User: How does this 72-residue minibinder sit on its target, the bacterial methylated-DNA-[protein]-cysteine S-methyltransferase DNA binding domain-containing protein?

Starting design: MTEREHFDRATPEEQRVARRARRNQERLRREGVKSSGEYLLASGFAIDEAGLTTPALQALAMAINRRAVAER

Target: MNNQEKIFQIVKRIPKGKVVTYKQIARISGIKSPRVIGNIIHKNKYPDSIPCHRVVKSDGTLATGYAFGGIKAQKKKLIDEGIKFVKNKIDLNIYQI

Predicted starting complex, target first:
């Protein structure tokens, strides 16, 4: 599998109401660079089948590159799934897989 | 059923995928990973890489995950 296929196979399995960090994807996929992972995720063309909005930074904040409307749109999708934000951060102790 | 019982009933191809899933989880354990969800994603990834999804393999993957969680 190429890097995109590896990353999207992992992202497909993230359950609604949970998040995964770029660092976790790196560990699972064996892809060492979070930048490579971020670039691939932000090129996702299939948001209904590949829930890339569920991938967040290790500090609980959202990256700027969400392809379907940036931080504002990604935040709305996560709130609709039951995730709570406090000052633009997600409590990873609660919501990280 | 136990992981061993599921494994023994699996086909040789299913057994090969299960061994890969187990090796992925052991790597996560050596790296100190504590998240049971991360172990679950890692075993699912091994199944997806193989392109083989059967009820027997899904049951075996669940047994592997239960054991990994118990061992961490």
């Amino acid at each position: 599998m190429n890097n995109q296929e590896k990353i999207f196979q992992i992202v497909k399995r993230i359950p609604k109401g949970k998040v995964v960090t770029y660092k976790q994807i790196a560990r699972i996929s064996g892809i060492k660079s979070p930048r490579v992972i971020g670039n691939i995720i932000h090129k996702n063309k299939y948001p209904d089948s590949i829930p890339c909005h569920r991938v967040v930074k290790s500090d609980g904040t959202l990256a700027t590159g969400y392809a379907f409307g940036g931080i504002k749109a990604q935040k709305k999708k996560l709130i609709d799934e039951g995730i709570k934000f406090v000052k633009n951060k997600i409590d990873l102790n609660i919501y990280q897989i | 059923m136990t992981e061993r019982e599921h494994f023994d009933r699996a086909t040789p191809e299913e057994q090969r995928v299960a061994r890969r899933a187990r090796r992925n989880q052991e790597r996560l354990r050596r790296e100190g990973v504590k998240s049971s969800g991360e172990y679950l994603l890692a075993s699912g990834f091994a199944i997806d890489e193989a392109g083989l999804t059967t009820p027997a393999l899904q049951a075996l993957a669940m047994a592997i995950n239960r054991r990994a969680v118990a061992e961490r």

Advisor: Mainly through its third helix. Binder L41 and F45 lie against a patch around target I28, flanked by salt bridges from binder E38 to target R27 and from binder D48 to target R13. The second helix and following loop also reach target R27. All structures and binding changes here are computed predictions, not observations.

User: Binder E38 also hydrogen-bonds to target Q24 and rests against Q24 and I28. How would affinity compare with E38I?

Advisor: Predicted affinity is far lower, so the starting design remains the reference, the best so far, on which each trial builds. No reliable placement emerges. Isoleucine can form neither the salt bridge nor the hydrogen bond, which probably explains the loss.

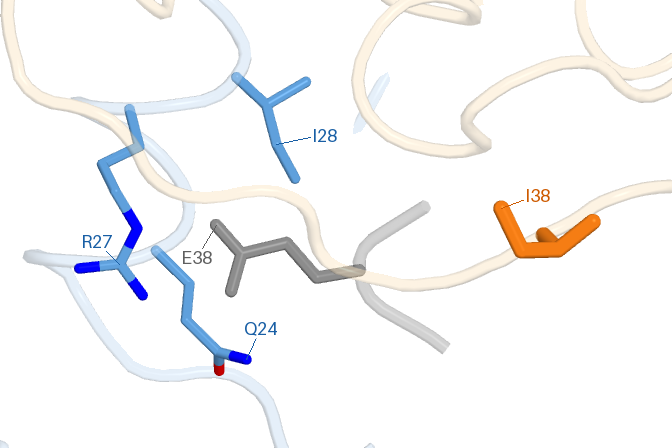
E38I overlaid on the earlier pose, with the old side chain gray, the new one orange, and target Q24, R27 and I28 blue. Throughout, dashed lines are the polar contacts of just the one model drawn; the description keeps to bonds found in a majority of the models.

User: Binder L41 touches target R13, I28 and I97, while F45 touches target M1, K6, I10, I28 and S29. Suppose E38F, L41V and F45M come together?

Advisor: Binding would probably weaken sharply, and the binder's position becomes uncertain. Losing the acid and reshaping the hydrophobic contacts could both hurt, but their effects can't be separated.

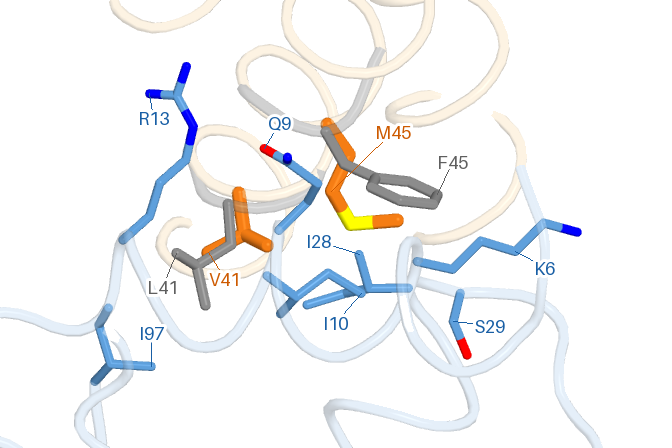
F45M and L41V on the earlier pose, with target K6, Q9, I10, R13, I28, S29 and I97.

User: Does F45R alone, replacing the ring beside target I10 and I28, damage the interface?

Advisor: Yes, binding likely suffers badly, with no dependable arrangement of the complex. A charged group presumably suits those isoleucines poorly, and target K6 may repel it.

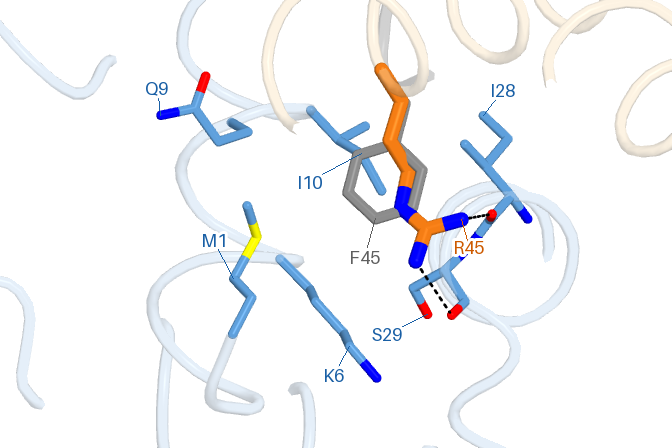
F45R with target M1, K6, Q9, I10, I28 and S29.

User: In the binder's loop, V33 leans on target R27 and S35 hydrogen-bonds to the backbone of target I97. Do V33Q, S35W and F45D strengthen or weaken the complex?

Advisor: They weaken it greatly in the prediction, leaving the new contacts unresolved. Another charge replacing binder F45 is a plausible cause, though the loop swaps may contribute.

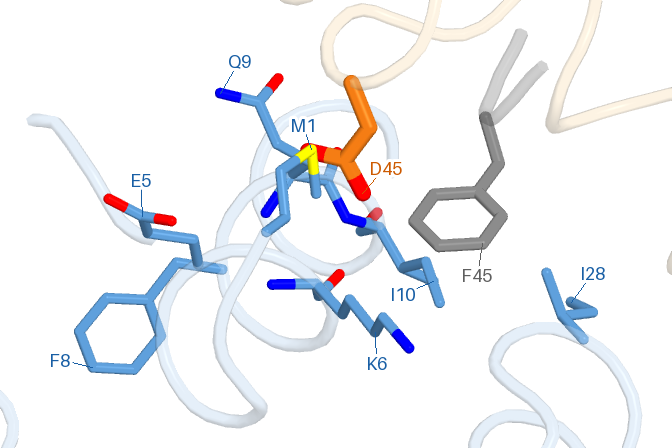
F45D on the earlier pose, with target M1, E5, K6, F8, Q9, I10 and I28.

User: Binder G44, in the third helix, only grazes target R13. Does G44R leave the target bound more firmly?

Advisor: Yes, more firmly by prediction, and G44R joins the reference. The new arginine lies against target R13. Their like charges are close, so the added contact presumably outweighs the repulsion. Replacing glycine may also steady the helix.

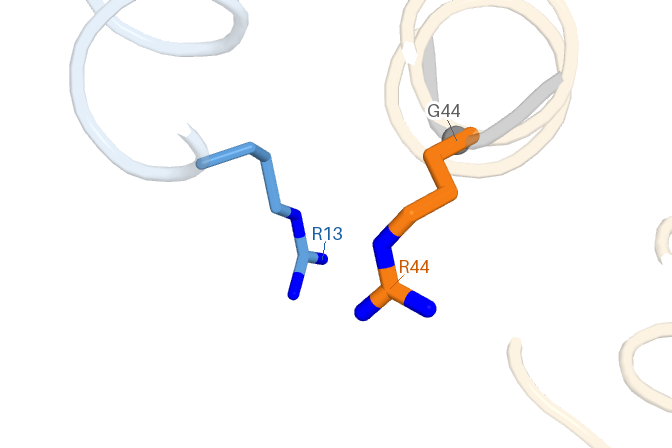
G44R with target R13.

User: Imagine E38Y, replacing the binder glutamate that meets target Q24, R27 and I28. How would affinity compare?

Advisor: It is expected to fall far below the reference, and no convincing pose appears. Tyrosine can hydrogen-bond, but like isoleucine and phenylalanine it lacks the negative charge that target R27 seems to favor.

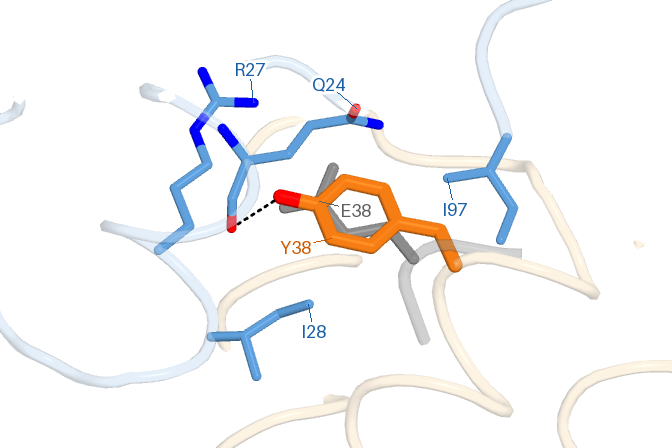
E38Y with target Q24, R27, I28 and I97.

User: Binder L28 touches target R27, D48 meets target Q9 and pairs with R13, and E49 touches target M1. What would happen with L28Q, D48S and E49M?

Advisor: Binding would probably drop steeply. The new contacts can't be trusted. Removing acids near target R13 and K6 may matter, as may losing the leucine, but no swap is isolated.

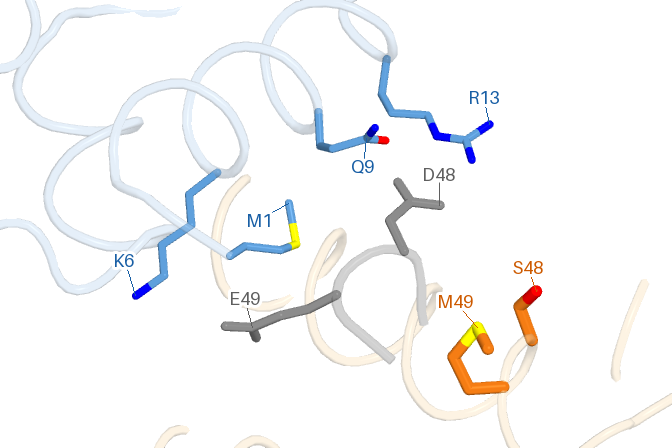
E49M and D48S on the earlier pose, with target M1, K6, Q9 and R13.

User: Binder S36, at the start of the third helix, has no lasting target contact. Does S36A harm the interface?

Advisor: No, it likely benefits binding, and it is carried forward. Alanine makes no steady contact either, so contacts don't explain the gain. Its preference for helices might help.

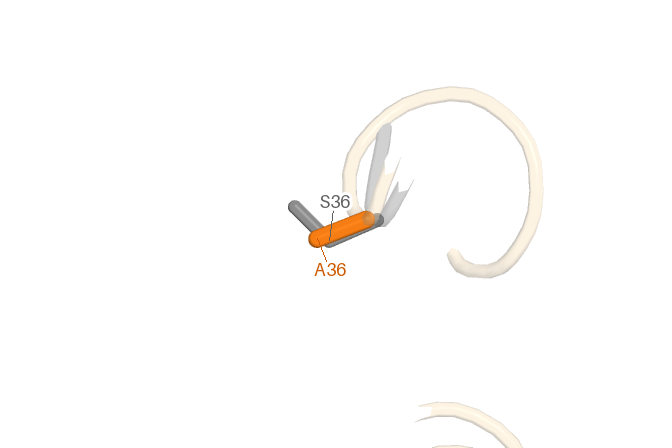
S36A, with no target residue close enough to draw.

User: Binder H6 in the first helix, R22 in the second and T53 in a loop all lack steady target contacts. Do H6L, R22I and T53S strengthen or weaken the complex?

Advisor: Neither, as modelled, so the reference stays. The new residues remain off the interface. A salt bridge appears between binder E49 and target K6 without a clear benefit.

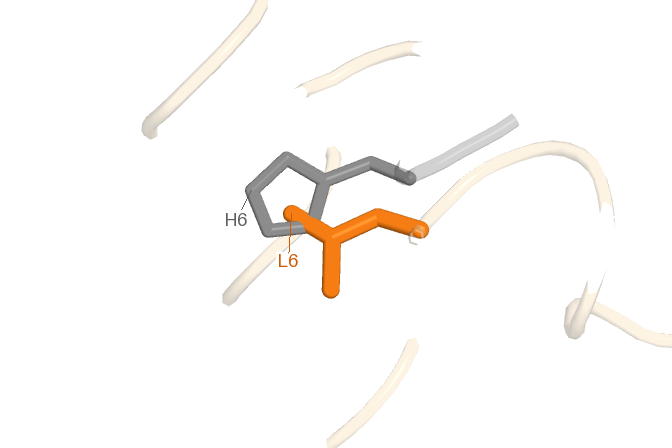
H6L, with no target residue within drawing range.

User: Binder S43 in the third helix, L52 in a loop and M62 in the fourth helix also lack such contacts. Is the target held more firmly with S43V, L52V and M62L?

Advisor: No, much less firmly, the prediction says. None of them gains a steady contact, but binder L28 and V33 lose their hold on target R27. Meanwhile binder R27 gains a hydrogen bond to the backbone of target I28, and F45 touches target M1. Altered packing within the binder may be shifting its binding face.

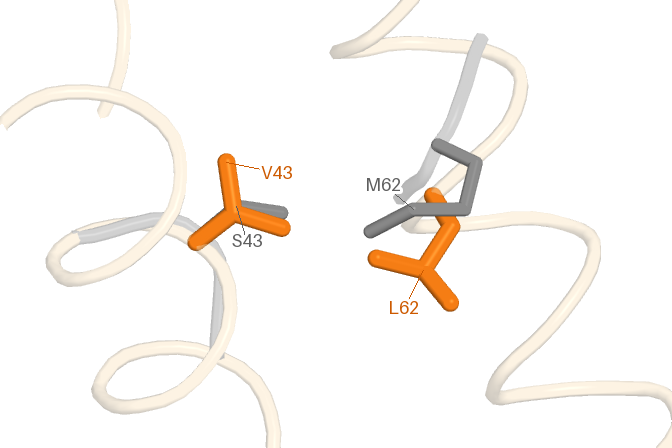
S43V and M62L, with no target residue near enough to show.

User: Binder N24 in the second helix, T53, and R66 in the fourth have no steady target partners. How would affinity compare with N24Q, T53S and R66E?

Advisor: Computed affinity is higher, and all three enter the reference. Binder Q24 now hydrogen-bonds to the backbone of target I28, while S53 and E66 stay off the interface. Glutamine's extra reach is a plausible reason, though this trial doesn't isolate it.

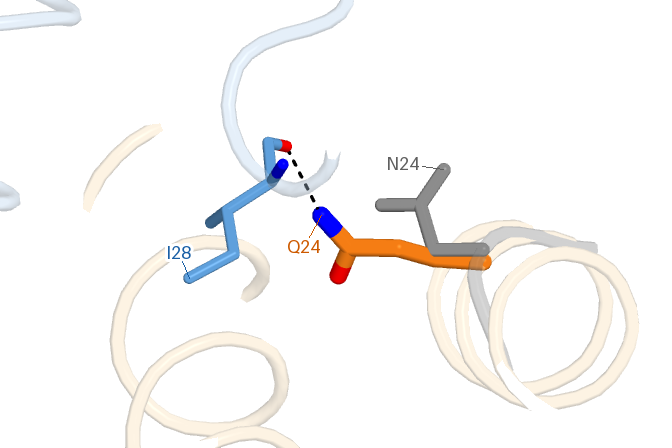
Binder N24Q with target I28.

User: Binder R27 hydrogen-bonds to the backbone of target R27, which binder L28 also touches. Binder L41 now contacts target I10, R13, I28 and I97. Suppose R27F, L28Q and L41M are introduced?

Advisor: Binding would probably be far weaker, with no clear docking position. Phenylalanine can't supply that hydrogen bond, and either leucine swap could disturb packing, so the cause remains open.

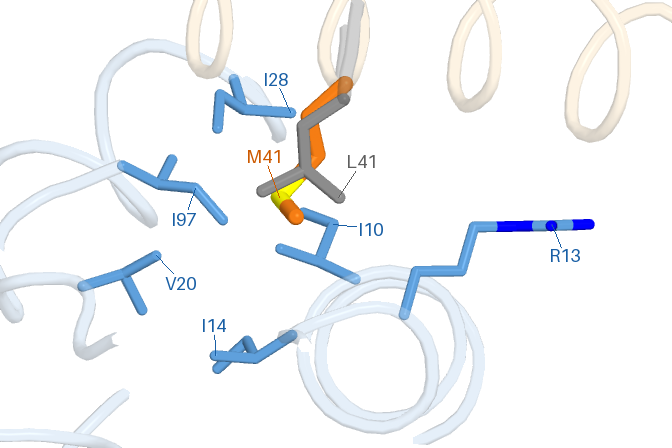
L41M with target I10, R13, I14, V20, I28 and I97.

User: Does binder R27K alone, at that same hydrogen bond, damage the interface?

Advisor: No, binding likely holds, and the reference keeps arginine. Lysine only brushes target R27 and G30. The hydrogen bond therefore seems dispensable, at least when a long, positive side chain remains.

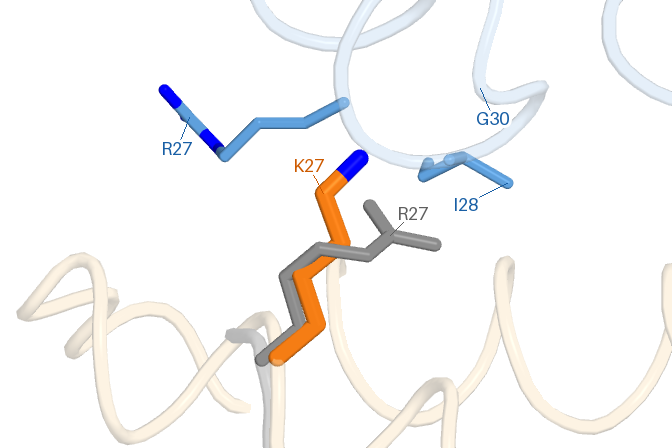
Binder R27K with target R27, I28 and G30.

User: Does L52V alone, in the binder loop off the interface, strengthen or weaken the complex?

Advisor: It is predicted to do neither and isn't kept. Valine also finds no steady partner. This suggests the earlier loss with S43V, L52V and M62L involved one or both of the other swaps.

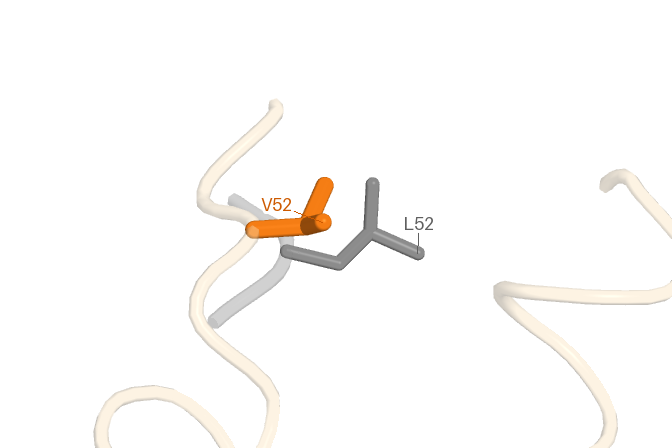
L52V, with no target residue close enough to draw.

User: Binder L41 sits among target I10, R13, I28 and I97. Does L41G give a firmer grip?

Advisor: No, the modelled grip is far looser, and the binder can't be placed reliably. Glycine probably leaves a gap in the hydrophobic contact and may loosen the helix too.

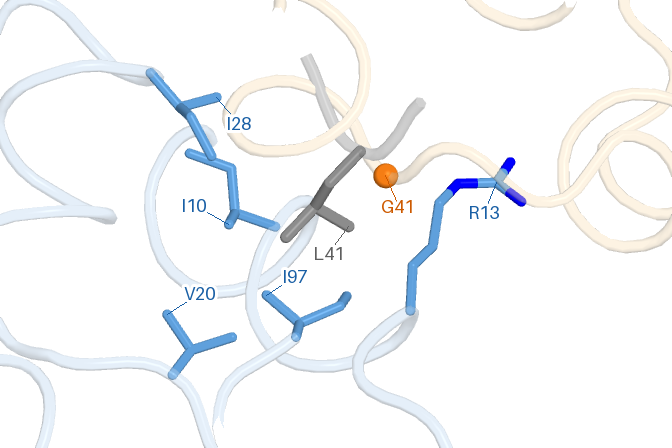
L41G on the earlier pose, with target I10, R13, V20, I28 and I97.

User: Binder A21, A46 and N65, in the second, third and fourth helices, make no lasting target contact. How would affinity compare with A21I, A46V and N65Y?

Advisor: Predicted affinity is higher, making this the reference. The new residues stay off the interface. Binder F45 gains target M1 and loses a contact it had with target Q9, while binder Q24 loses its hydrogen bond to target I28. These shifts don't explain the gain, which might come from better internal packing.

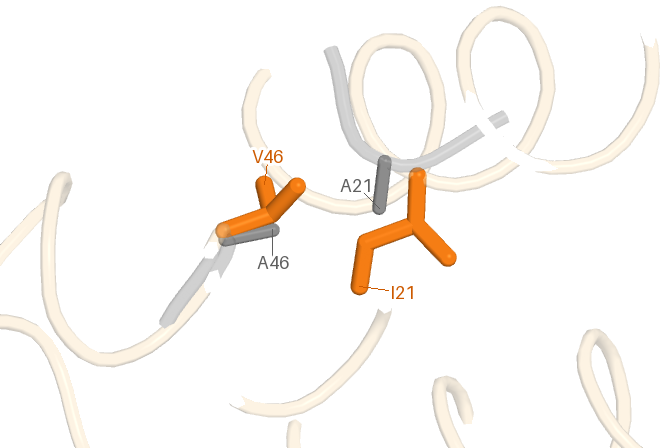
A21I and A46V, with no target residue within drawing range.

User: Binder R27, V33 and E38 all engage target R27. What would happen with R27D, V33D and E38Q?

Advisor: Binding would probably weaken greatly. Neither aspartate holds a contact, and Q38 only skims target Q24, I28 and I97. Binder Q24 regains its bond to target I28 and binder E31 forms a salt bridge with target R27, apparently without compensating. Losing the charge at binder position 38 fits the other trials there, though the aspartates may share the blame.

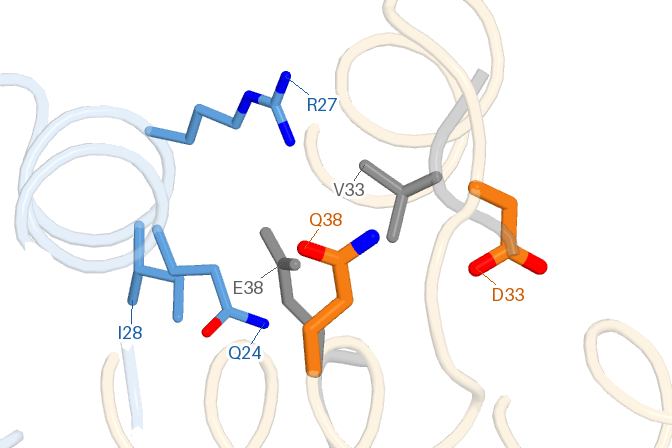
E38Q and V33D with target Q24, R27 and I28.

User: Which design comes out best overall?

Advisor: The one carrying A21I, N24Q, S36A, G44R, A46V, T53S, N65Y and R66E. It is predicted to bind far better than the start, with a confidently modelled interface.

Final design: MTEREHFDRATPEEQRVARRIRRQQERLRREGVKSAGEYLLASRFVIDEAGLSTPALQALAMAIYERAVAER

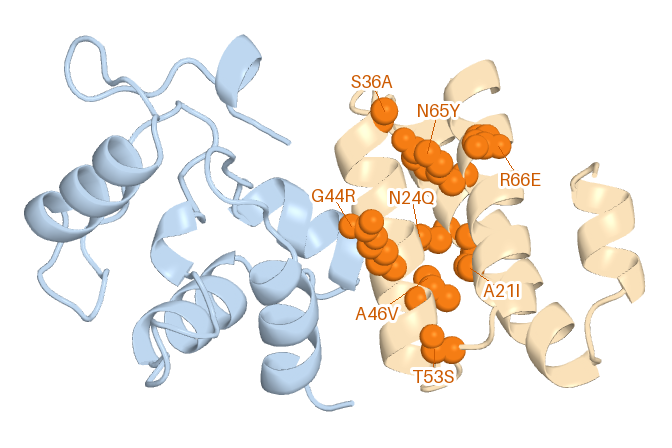
The final complex, with the target pale blue, the binder pale orange, and side chains that differ from the start as orange spheres.

User: What does this target want from a binder?

Advisor: The predictions favor a helix with large hydrophobic side chains, binder L41 and F45, covering target I10 and I28, beside a glutamate at binder position 38 for target Q24 and R27. Single swaps support each of these. Binder D48 and E49 pair with target R13 and K6, binder L28 and V33 rest against target R27, and binder S35 bonds to the backbone of target I97, but these change only in groups, so their individual worth is less certain.

The predictions also favor arginine over glycine at binder position 44, despite the nearby positive charge, and alanine over serine at 36, while position 27 tolerates lysine. They argue against removing the charge at 38, stripping the side chain from 41 or putting a charge at 45. Positions off the interface deserve care too, since swaps there can raise predicted affinity or sharply lower it.